The starting design is a 69-residue helical minibinder that rests its first and third helices against the strands and loops of a bacterial FlgD/Vpr Ig-like domain-containing protein. Every structure and outcome here is a prediction, not an experimental measurement.

Target: MKLSNYPNPFNPATTISFSVTQTSSFVNLDIYNIKGQKVKQLISDQLSAGQRTVIWNGTDDNGKSVSSGIYFYKLKTANFEKTKKMIFLK

Starting design: SSPLVEALDAQLFAEIKEAVKLGKTKKTLKALKKKYKRLAKKAKSKKDRRAFMEVYKLVVDVYEGAPDD

Here is the predicted structure of the unmutated complex.
């Protein structure tokens, strides 16, 4: 199961790529800061199998730009959970 | 995360910021990848090995997403 983002570092946007391997799965993709605080929910939805992409543009759920720093993105599906780090560099 | 990881992440962030400024991002990350893998292998404690491996994983993630210099 692949989970990655490009570019890294990024300014202001990165494309997160992942795959859904089950025919259908509820998918959560969330962004956290280094303190473990959730800053953005990118995906919370039922998705069919396939390759997926989503863009994060360095904003929180209120549309406010976050600071430069290290962020986590966490993908959770019915049968898979993975967390990776990325670098937002304004 | 541990105080060591936090210190290493901060140092790595500063190093990457400078490498981007100089147009040497991919080259710098390649060297850092080797460095942190070696430090993890040489670590004397389980705690230190985990910290170096966590930073190594960040370097790998950034390297895989970095455009060519």
């Amino acid at each position: 199961m692949k989970l990655s983002n490009y570019p890294n570092p990024f300014n202001p946007a990165t494309t997160i790529s992942f795959s859904v391997t089950q025919t259908s799965s509820f998918v959560n993709l969330d962004i956290y800061n280094i303190k473990g605080q959730k800053v953005k929910q990118l995906i919370s939805d039922q998705l069919s199998a396939g390759q997926r992409t989503v863009i994060w543009n360095g904003t929180d759920d209120n549309g406010k730009s976050v600071s430069s720093g290290i962020y986590f993105y966490k993908l959770k599906t019915a049968n898979f959970e993975k967390t990776k780090k990325m670098i937002f560099l304004k | 995360s541990s105080p060591l990881v936090e210190a290493l992440d901060a140092q790595l962030f500063a190093e990457i910021k400078e490498a981007v400024k100089l147009g040497k991002t991919k080259k710098t990350l390649k060297a850092l990848k080797k460095k942190y893998k070696r430090l993890a292998k040489k670590a004397k404690s389980k705690k230190d090995r985990r910290a170096f491996m966590e930073v190594y994983k960040l370097v790998v993630d950034v390297y895989e997403g970095a455009p060519d210099d």

Residues belong to the binder unless marked as the target's. On helix 1, Phe13, Ile16, Lys17 and Val20 cover a largely nonpolar patch around target Pro9, Ile87 and Leu89, with Leu58 and Val62 of helix 3 alongside. Asp9 and Asp61 form salt bridges with target Lys85 and Lys84, respectively, while the backbones of Gly65 and Ala66 hydrogen-bond to target Asn8. Each candidate is made from the incumbent, the best design so far.

## Candidate 1: Thr25Val

Might the Thr25Val variant be expected to bind the target more poorly?

Result: No; predicted binding is similar, and the incumbent stays. On helix 2, threonine and valine both only graze target Pro9, so exchanging a hydroxyl for a methyl group seems to matter little.

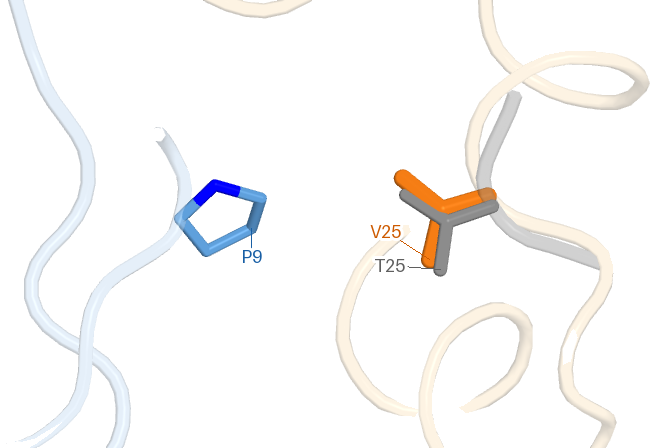
Thr25Val near target Pro9, with the old side chain gray, the new one orange and target residues blue. Dashes in these pictures mark polar contacts in a single prediction; a bond that most other predictions lack is treated as absent in the text.

## Candidate 2: Asp61Asn

Assuming the Asp61Asn variant were built, would it beat the incumbent at binding?

Result: Probably not; it is predicted to fall short. Asp61 on helix 3 pairs with target Lys84, whereas neutral asparagine only brushes target Asn8, Lys84 and Lys85. Glu54 gains a salt bridge to target Lys85, apparently too little to compensate.

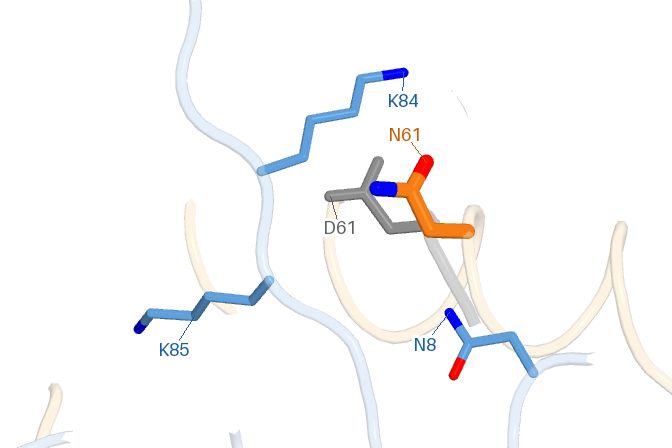
Asp61Asn with target Asn8, Lys84 and Lys85.

## Candidate 3: Leu58Asp

Where does Leu58Asp stand relative to the incumbent?

Result: Behind it in predicted binding. Leu58 on helix 3 lies against target Ile70 and Lys85. Aspartate forms a salt bridge with that lysine, as Glu54 now does, but loses the isoleucine. Nonpolar contact seems worth more here than extra charge pairing.

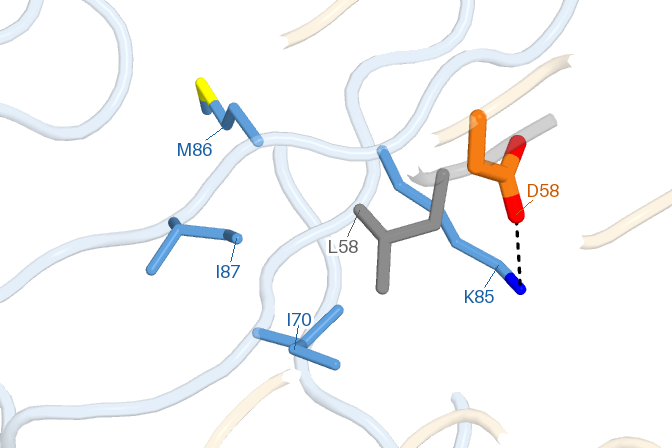
Leu58Asp with target Ile70, Lys85, Met86 and Ile87.

## Candidate 4: Lys17Met

Does Lys17Met raise, lower or preserve binding?

Result: It lowers predicted binding sharply. Lys17 on helix 1 leans on target Leu89, and with methionine the binder cannot be placed reliably. Methionine would ordinarily suit a leucine neighbour, so the contacts leave this loss unexplained.

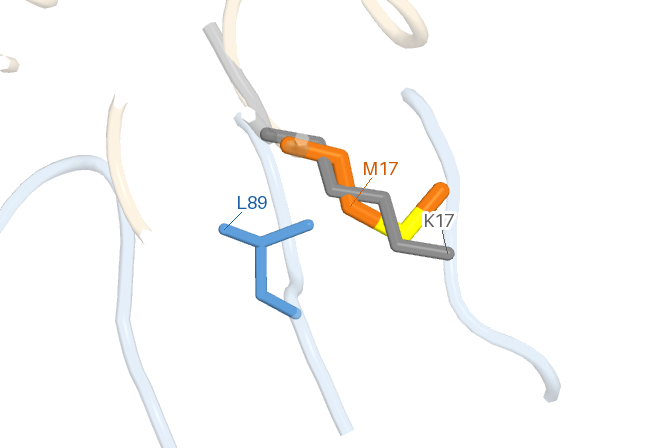
Lys17Met beside target Leu89.

## Candidate 5: Leu58Lys

Does Leu58Lys leave binding better or worse than the incumbent's?

Result: Far worse, as modelled. Leucine fits against target Ile70 and Lys85, but the lysine variant has no dependable docked arrangement. Plausibly, its positive charge both spoils a nonpolar contact and repels the target's lysine.

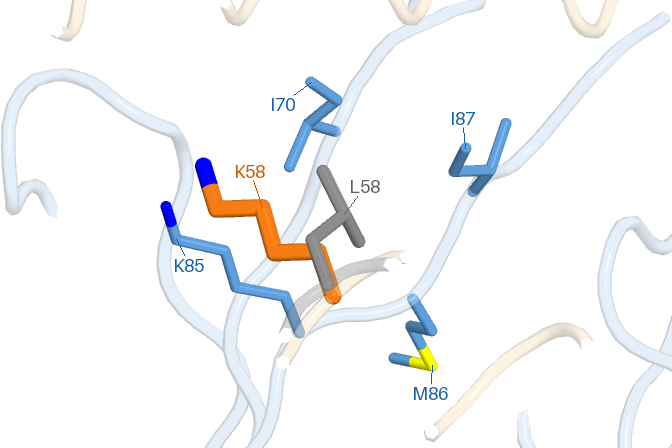
Leu58Lys laid onto the earlier design's pose, with target Ile70, Lys85, Met86 and Ile87.

## Candidate 6: Asp9Glu, Ala31Lys, Lys33Met, Glu64Lys

Might a variant combining Asp9Glu, Ala31Lys, Lys33Met and Glu64Lys bind more poorly?

Result: No; it is expected to bind better and becomes the incumbent. Glu9 on helix 1 keeps aspartate's contact with target Ile70 and its salt bridge to target Lys85. Positions 31 and 33 on helix 2 make no lasting target contact before or after, and position 64 on helix 3 gives up a faint touch on target Lys84. Elsewhere, Glu54 gains a salt bridge to target Lys85, while Ile16 eases off target Pro9. No single substitution can take the credit.

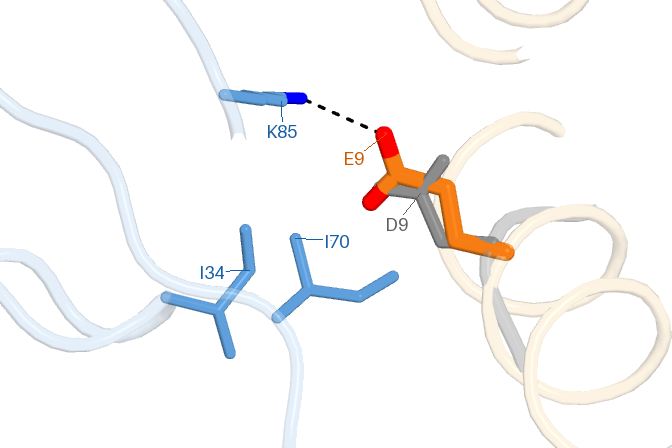
Asp9Glu with target Ile34, Ile70 and Lys85.

## Candidate 7: Ile16Leu, Thr25Lys, Thr28Ile, Gly65Ala

If Ile16Leu, Thr25Lys, Thr28Ile and Gly65Ala were built together, would they beat the incumbent?

Result: Probably not; predicted binding falls far short. Leu16 settles against target Pro9, Ile87 and Leu89, which isoleucine only skims, while neither Lys25 nor Ile28 on helix 2 engages the target. Ala65 keeps glycine's backbone hydrogen bond and adds contact with target Tyr6 and Asn8, but Asp61 loses its packing against target Lys84. Added contacts evidently guarantee nothing, and this candidate alone cannot assign the blame.

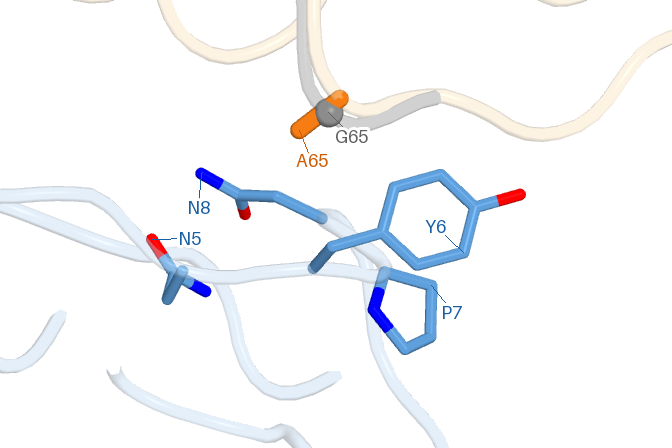
Gly65Ala with target Asn5, Tyr6, Pro7 and Asn8.

## Candidate 8: Phe13Val

Where would you place Phe13Val relative to the incumbent?

Result: Behind it in computed binding. The Phe13 ring on helix 1 spans target Ser68, Gly69, Ile87 and Leu89, whereas valine reaches only target Gly69 and Ile70. Ile16 and Leu58 gain contacts, while Val20, Asp61 and Val62 lose some. Valine is probably too small to cover this patch.

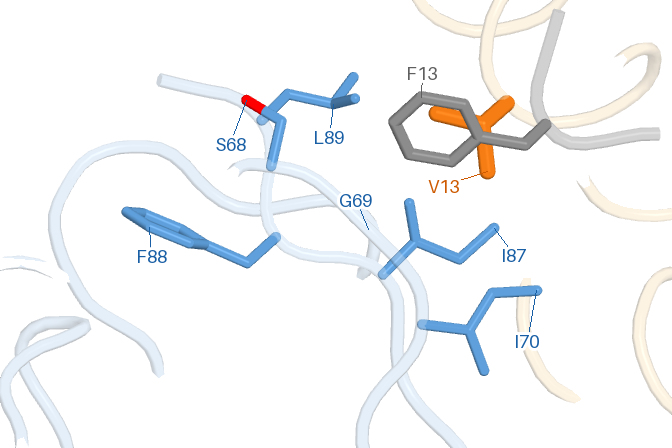
Phe13Val with target Ser68, Gly69, Ile70, Ile87, Phe88 and Leu89.

## Candidate 9: Phe52Tyr

Is binding raised, lowered or preserved by Phe52Tyr?

Result: Roughly preserved, by prediction, so the incumbent stays. Neither ring at this helix 3 position holds a contact with the target, which may be why the added hydroxyl makes little difference.

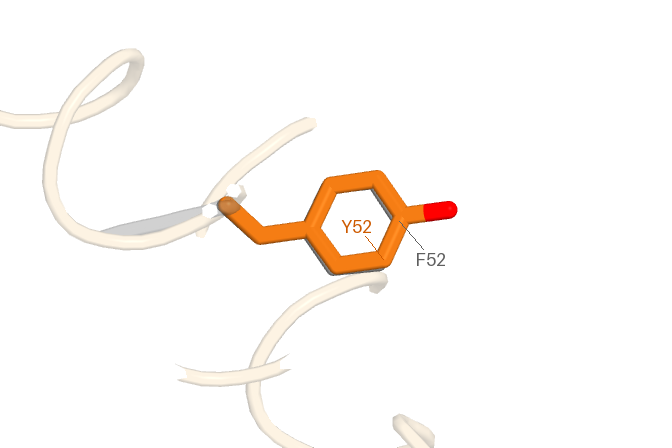
Phe52Tyr, with no target residue close enough to draw.

## Candidate 10: Ala66Gln

With Ala66Gln, is binding better or worse than the incumbent's?

Result: Far better, as predicted, and this becomes the incumbent. In the loop after helix 3, alanine bonds to target Asn8 backbone to backbone. Glutamine also hydrogen-bonds to that residue's backbone, apparently through its side-chain amide, whose reach may suit the target's loop better.

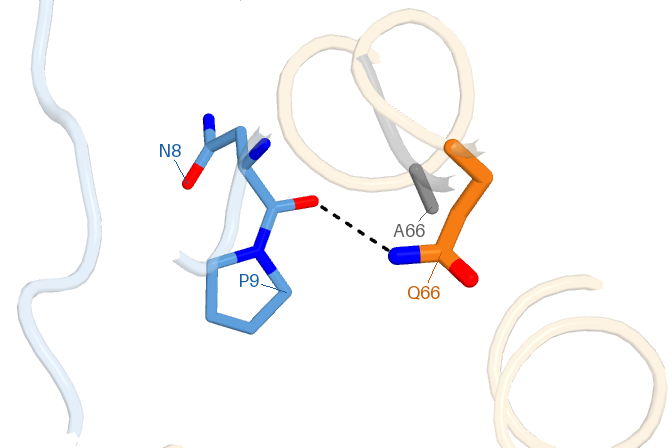
Ala66Gln with target Asn8 and Pro9.

## Candidate 11: Leu29Ala

Might Leu29Ala be expected to weaken binding?

Result: No; better binding is expected, and the substitution is carried forward. Neither residue at this helix 2 position has a steady hold on the target. Elsewhere, Ile16 regains target Pro9, Leu58 reaches target Ile87, and the Asp61 backbone hydrogen-bonds to target Asn8, though Val62 leaves target Pro9. The smaller side chain may act indirectly, letting the helices settle differently.

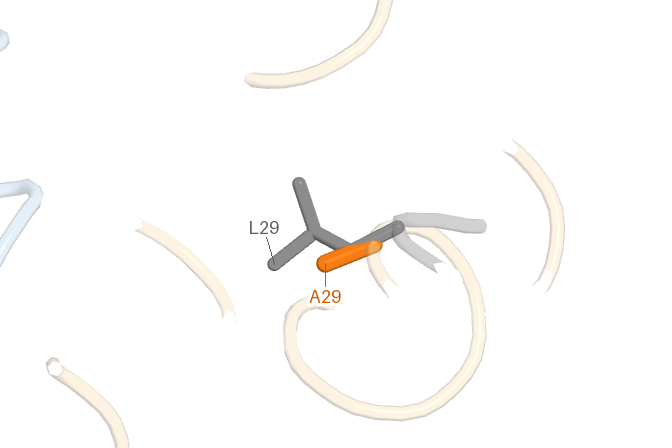
Leu29Ala, with no target residue near enough to show.

## Candidate 12: Ile16Asn

Assuming the Ile16Asn variant were made, would it outdo the incumbent?

Result: Probably not; modelled binding is much poorer. Asparagine touches target Pro9 and Ile87 just as isoleucine does, so the contacts alone do not explain it. A likely cost is burying a polar amide against side chains that offer no hydrogen bonds.

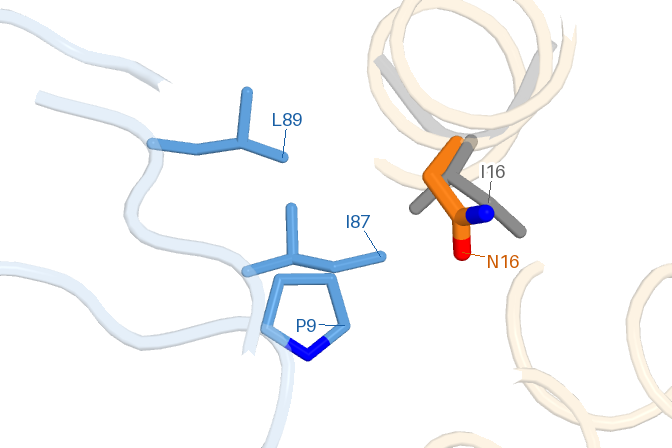
Ile16Asn with target Pro9, Ile87 and Leu89.

## Candidate 13: Gly65Leu

Would you tell me where Gly65Leu stands against the incumbent?

Result: Far behind in predicted binding. Gly65, at the end of helix 3, brings its backbone close enough to bond with that of target Asn8. With leucine, no trustworthy complex emerges, suggesting that this close approach leaves little room for a side chain.

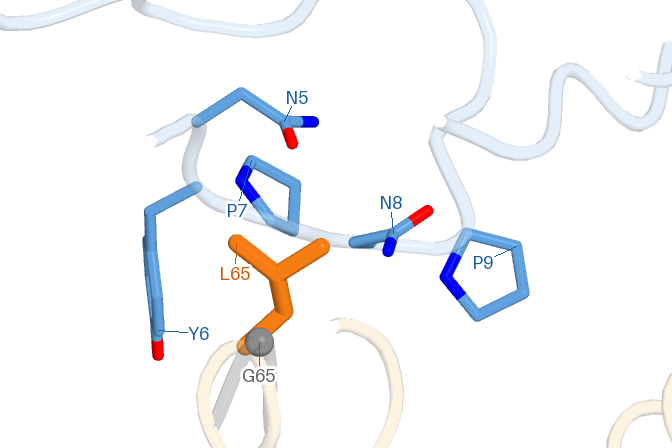
Gly65Leu laid onto the earlier design's pose, with target Asn5 through Pro9.

## Candidate 14: Phe13Tyr, Val20Ile, Val62Ile, Gly65Asp

Do Phe13Tyr, Val20Ile, Val62Ile and Gly65Asp together raise, lower or preserve binding?

Result: They greatly lower predicted binding. Tyr13 keeps phenylalanine's partners, Ile20 shifts from target Leu89 to target Pro9, and Ile62 adds target Asn8 and Pro9. Asp65 presses against target Tyr6 and Asn8, still bonding to the latter's backbone but without glycine's backbone-to-backbone link. Ile16 loses target Pro9 and Ile87, and Leu58 loses target Ile70. Replacing glycine is a reasonable suspect, but no substitution is isolated here.

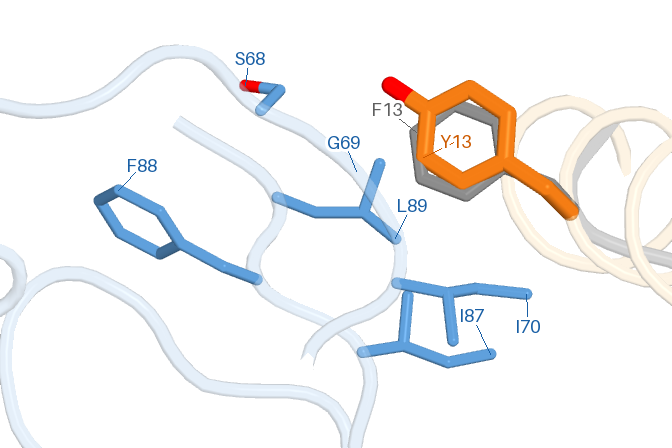
Phe13Tyr with target Ser68, Gly69, Ile70, Ile87, Phe88 and Leu89.

## Candidate 15: Gly65Ala

Does Gly65Ala alone leave binding better or worse?

Result: Much worse, as computed. Alanine contacts target Tyr6 and Asn8, but the backbones of positions 65 and 61 both lose their hydrogen bonds to that asparagine. Even a methyl group seems to disturb the fit, which may also contribute to the outcome of candidate 7, although the bond from position 65 survives there.

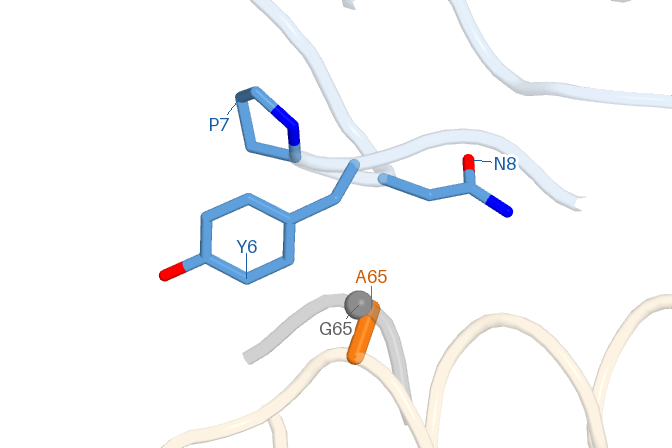
Gly65Ala with target Tyr6, Pro7 and Asn8.

## Candidate 16: Glu54Tyr

Might the Glu54Tyr variant be expected to bind more poorly?

Result: Yes, far poorer binding is expected. Glu54 on helix 3 forms a salt bridge with target Lys85. Tyrosine lies against that lysine and hydrogen-bonds to it, but carries no charge. Glu9 also loses its bridge to the lysine, and Leu58 parts from target Ile70 and Ile87, so the bulky ring may unsettle the neighbourhood.

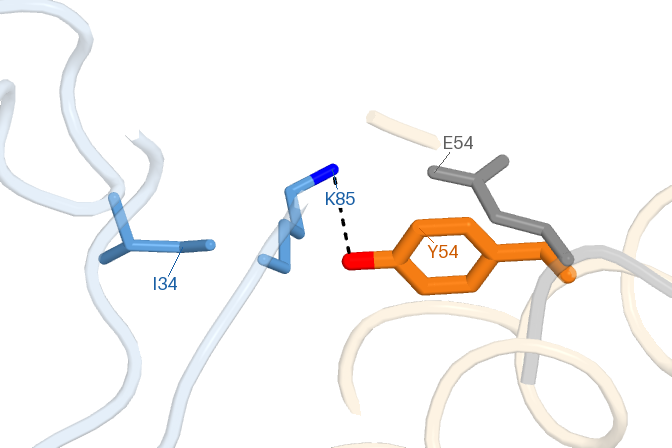
Glu54Tyr with target Ile34 and Lys85.

## What the target wants

The best design is candidate 11, predicted to bind far better than the start. It carries Asp9Glu, Leu29Ala, Ala31Lys, Lys33Met, Glu64Lys and Ala66Gln, and its interface is modelled with confidence.

Final design: SSPLVEALEAQLFAEIKEAVKLGKTKKTAKKLMKKYKRLAKKAKSKKDRRAFMEVYKLVVDVYKGQPDD

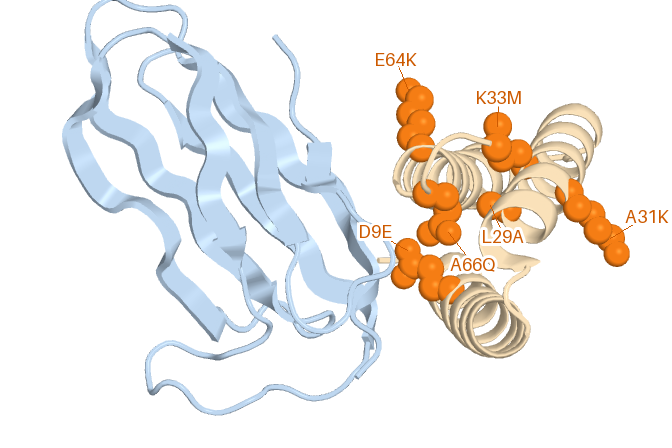
The final complex, with the target pale blue, the binder pale orange and side chains that differ from the start as orange spheres.

The predictions favor a nonpolar centre, with the broad ring of Phe13 and aliphatic Ile16, Val20, Leu58 and Val62 covering target Pro9, Ile70, Ile87 and Leu89. Beside it they favor acidic side chains, with Glu9 and Glu54 facing target Lys85 and Asp61 facing target Lys84. At target Asn8, they favor glycine at position 65 for a close backbone approach and glutamine at 66 for hydrogen bonding. Away from the interface, alanine is preferred to leucine at 29.

They disfavor shrinking Phe13 to valine, putting a polar amide at 16 or either charge at 58, removing the charge at 54 or 61, and exchanging Lys17 for methionine. Every candidate with a side chain at position 65 is predicted to bind far worse, even when it gains contacts.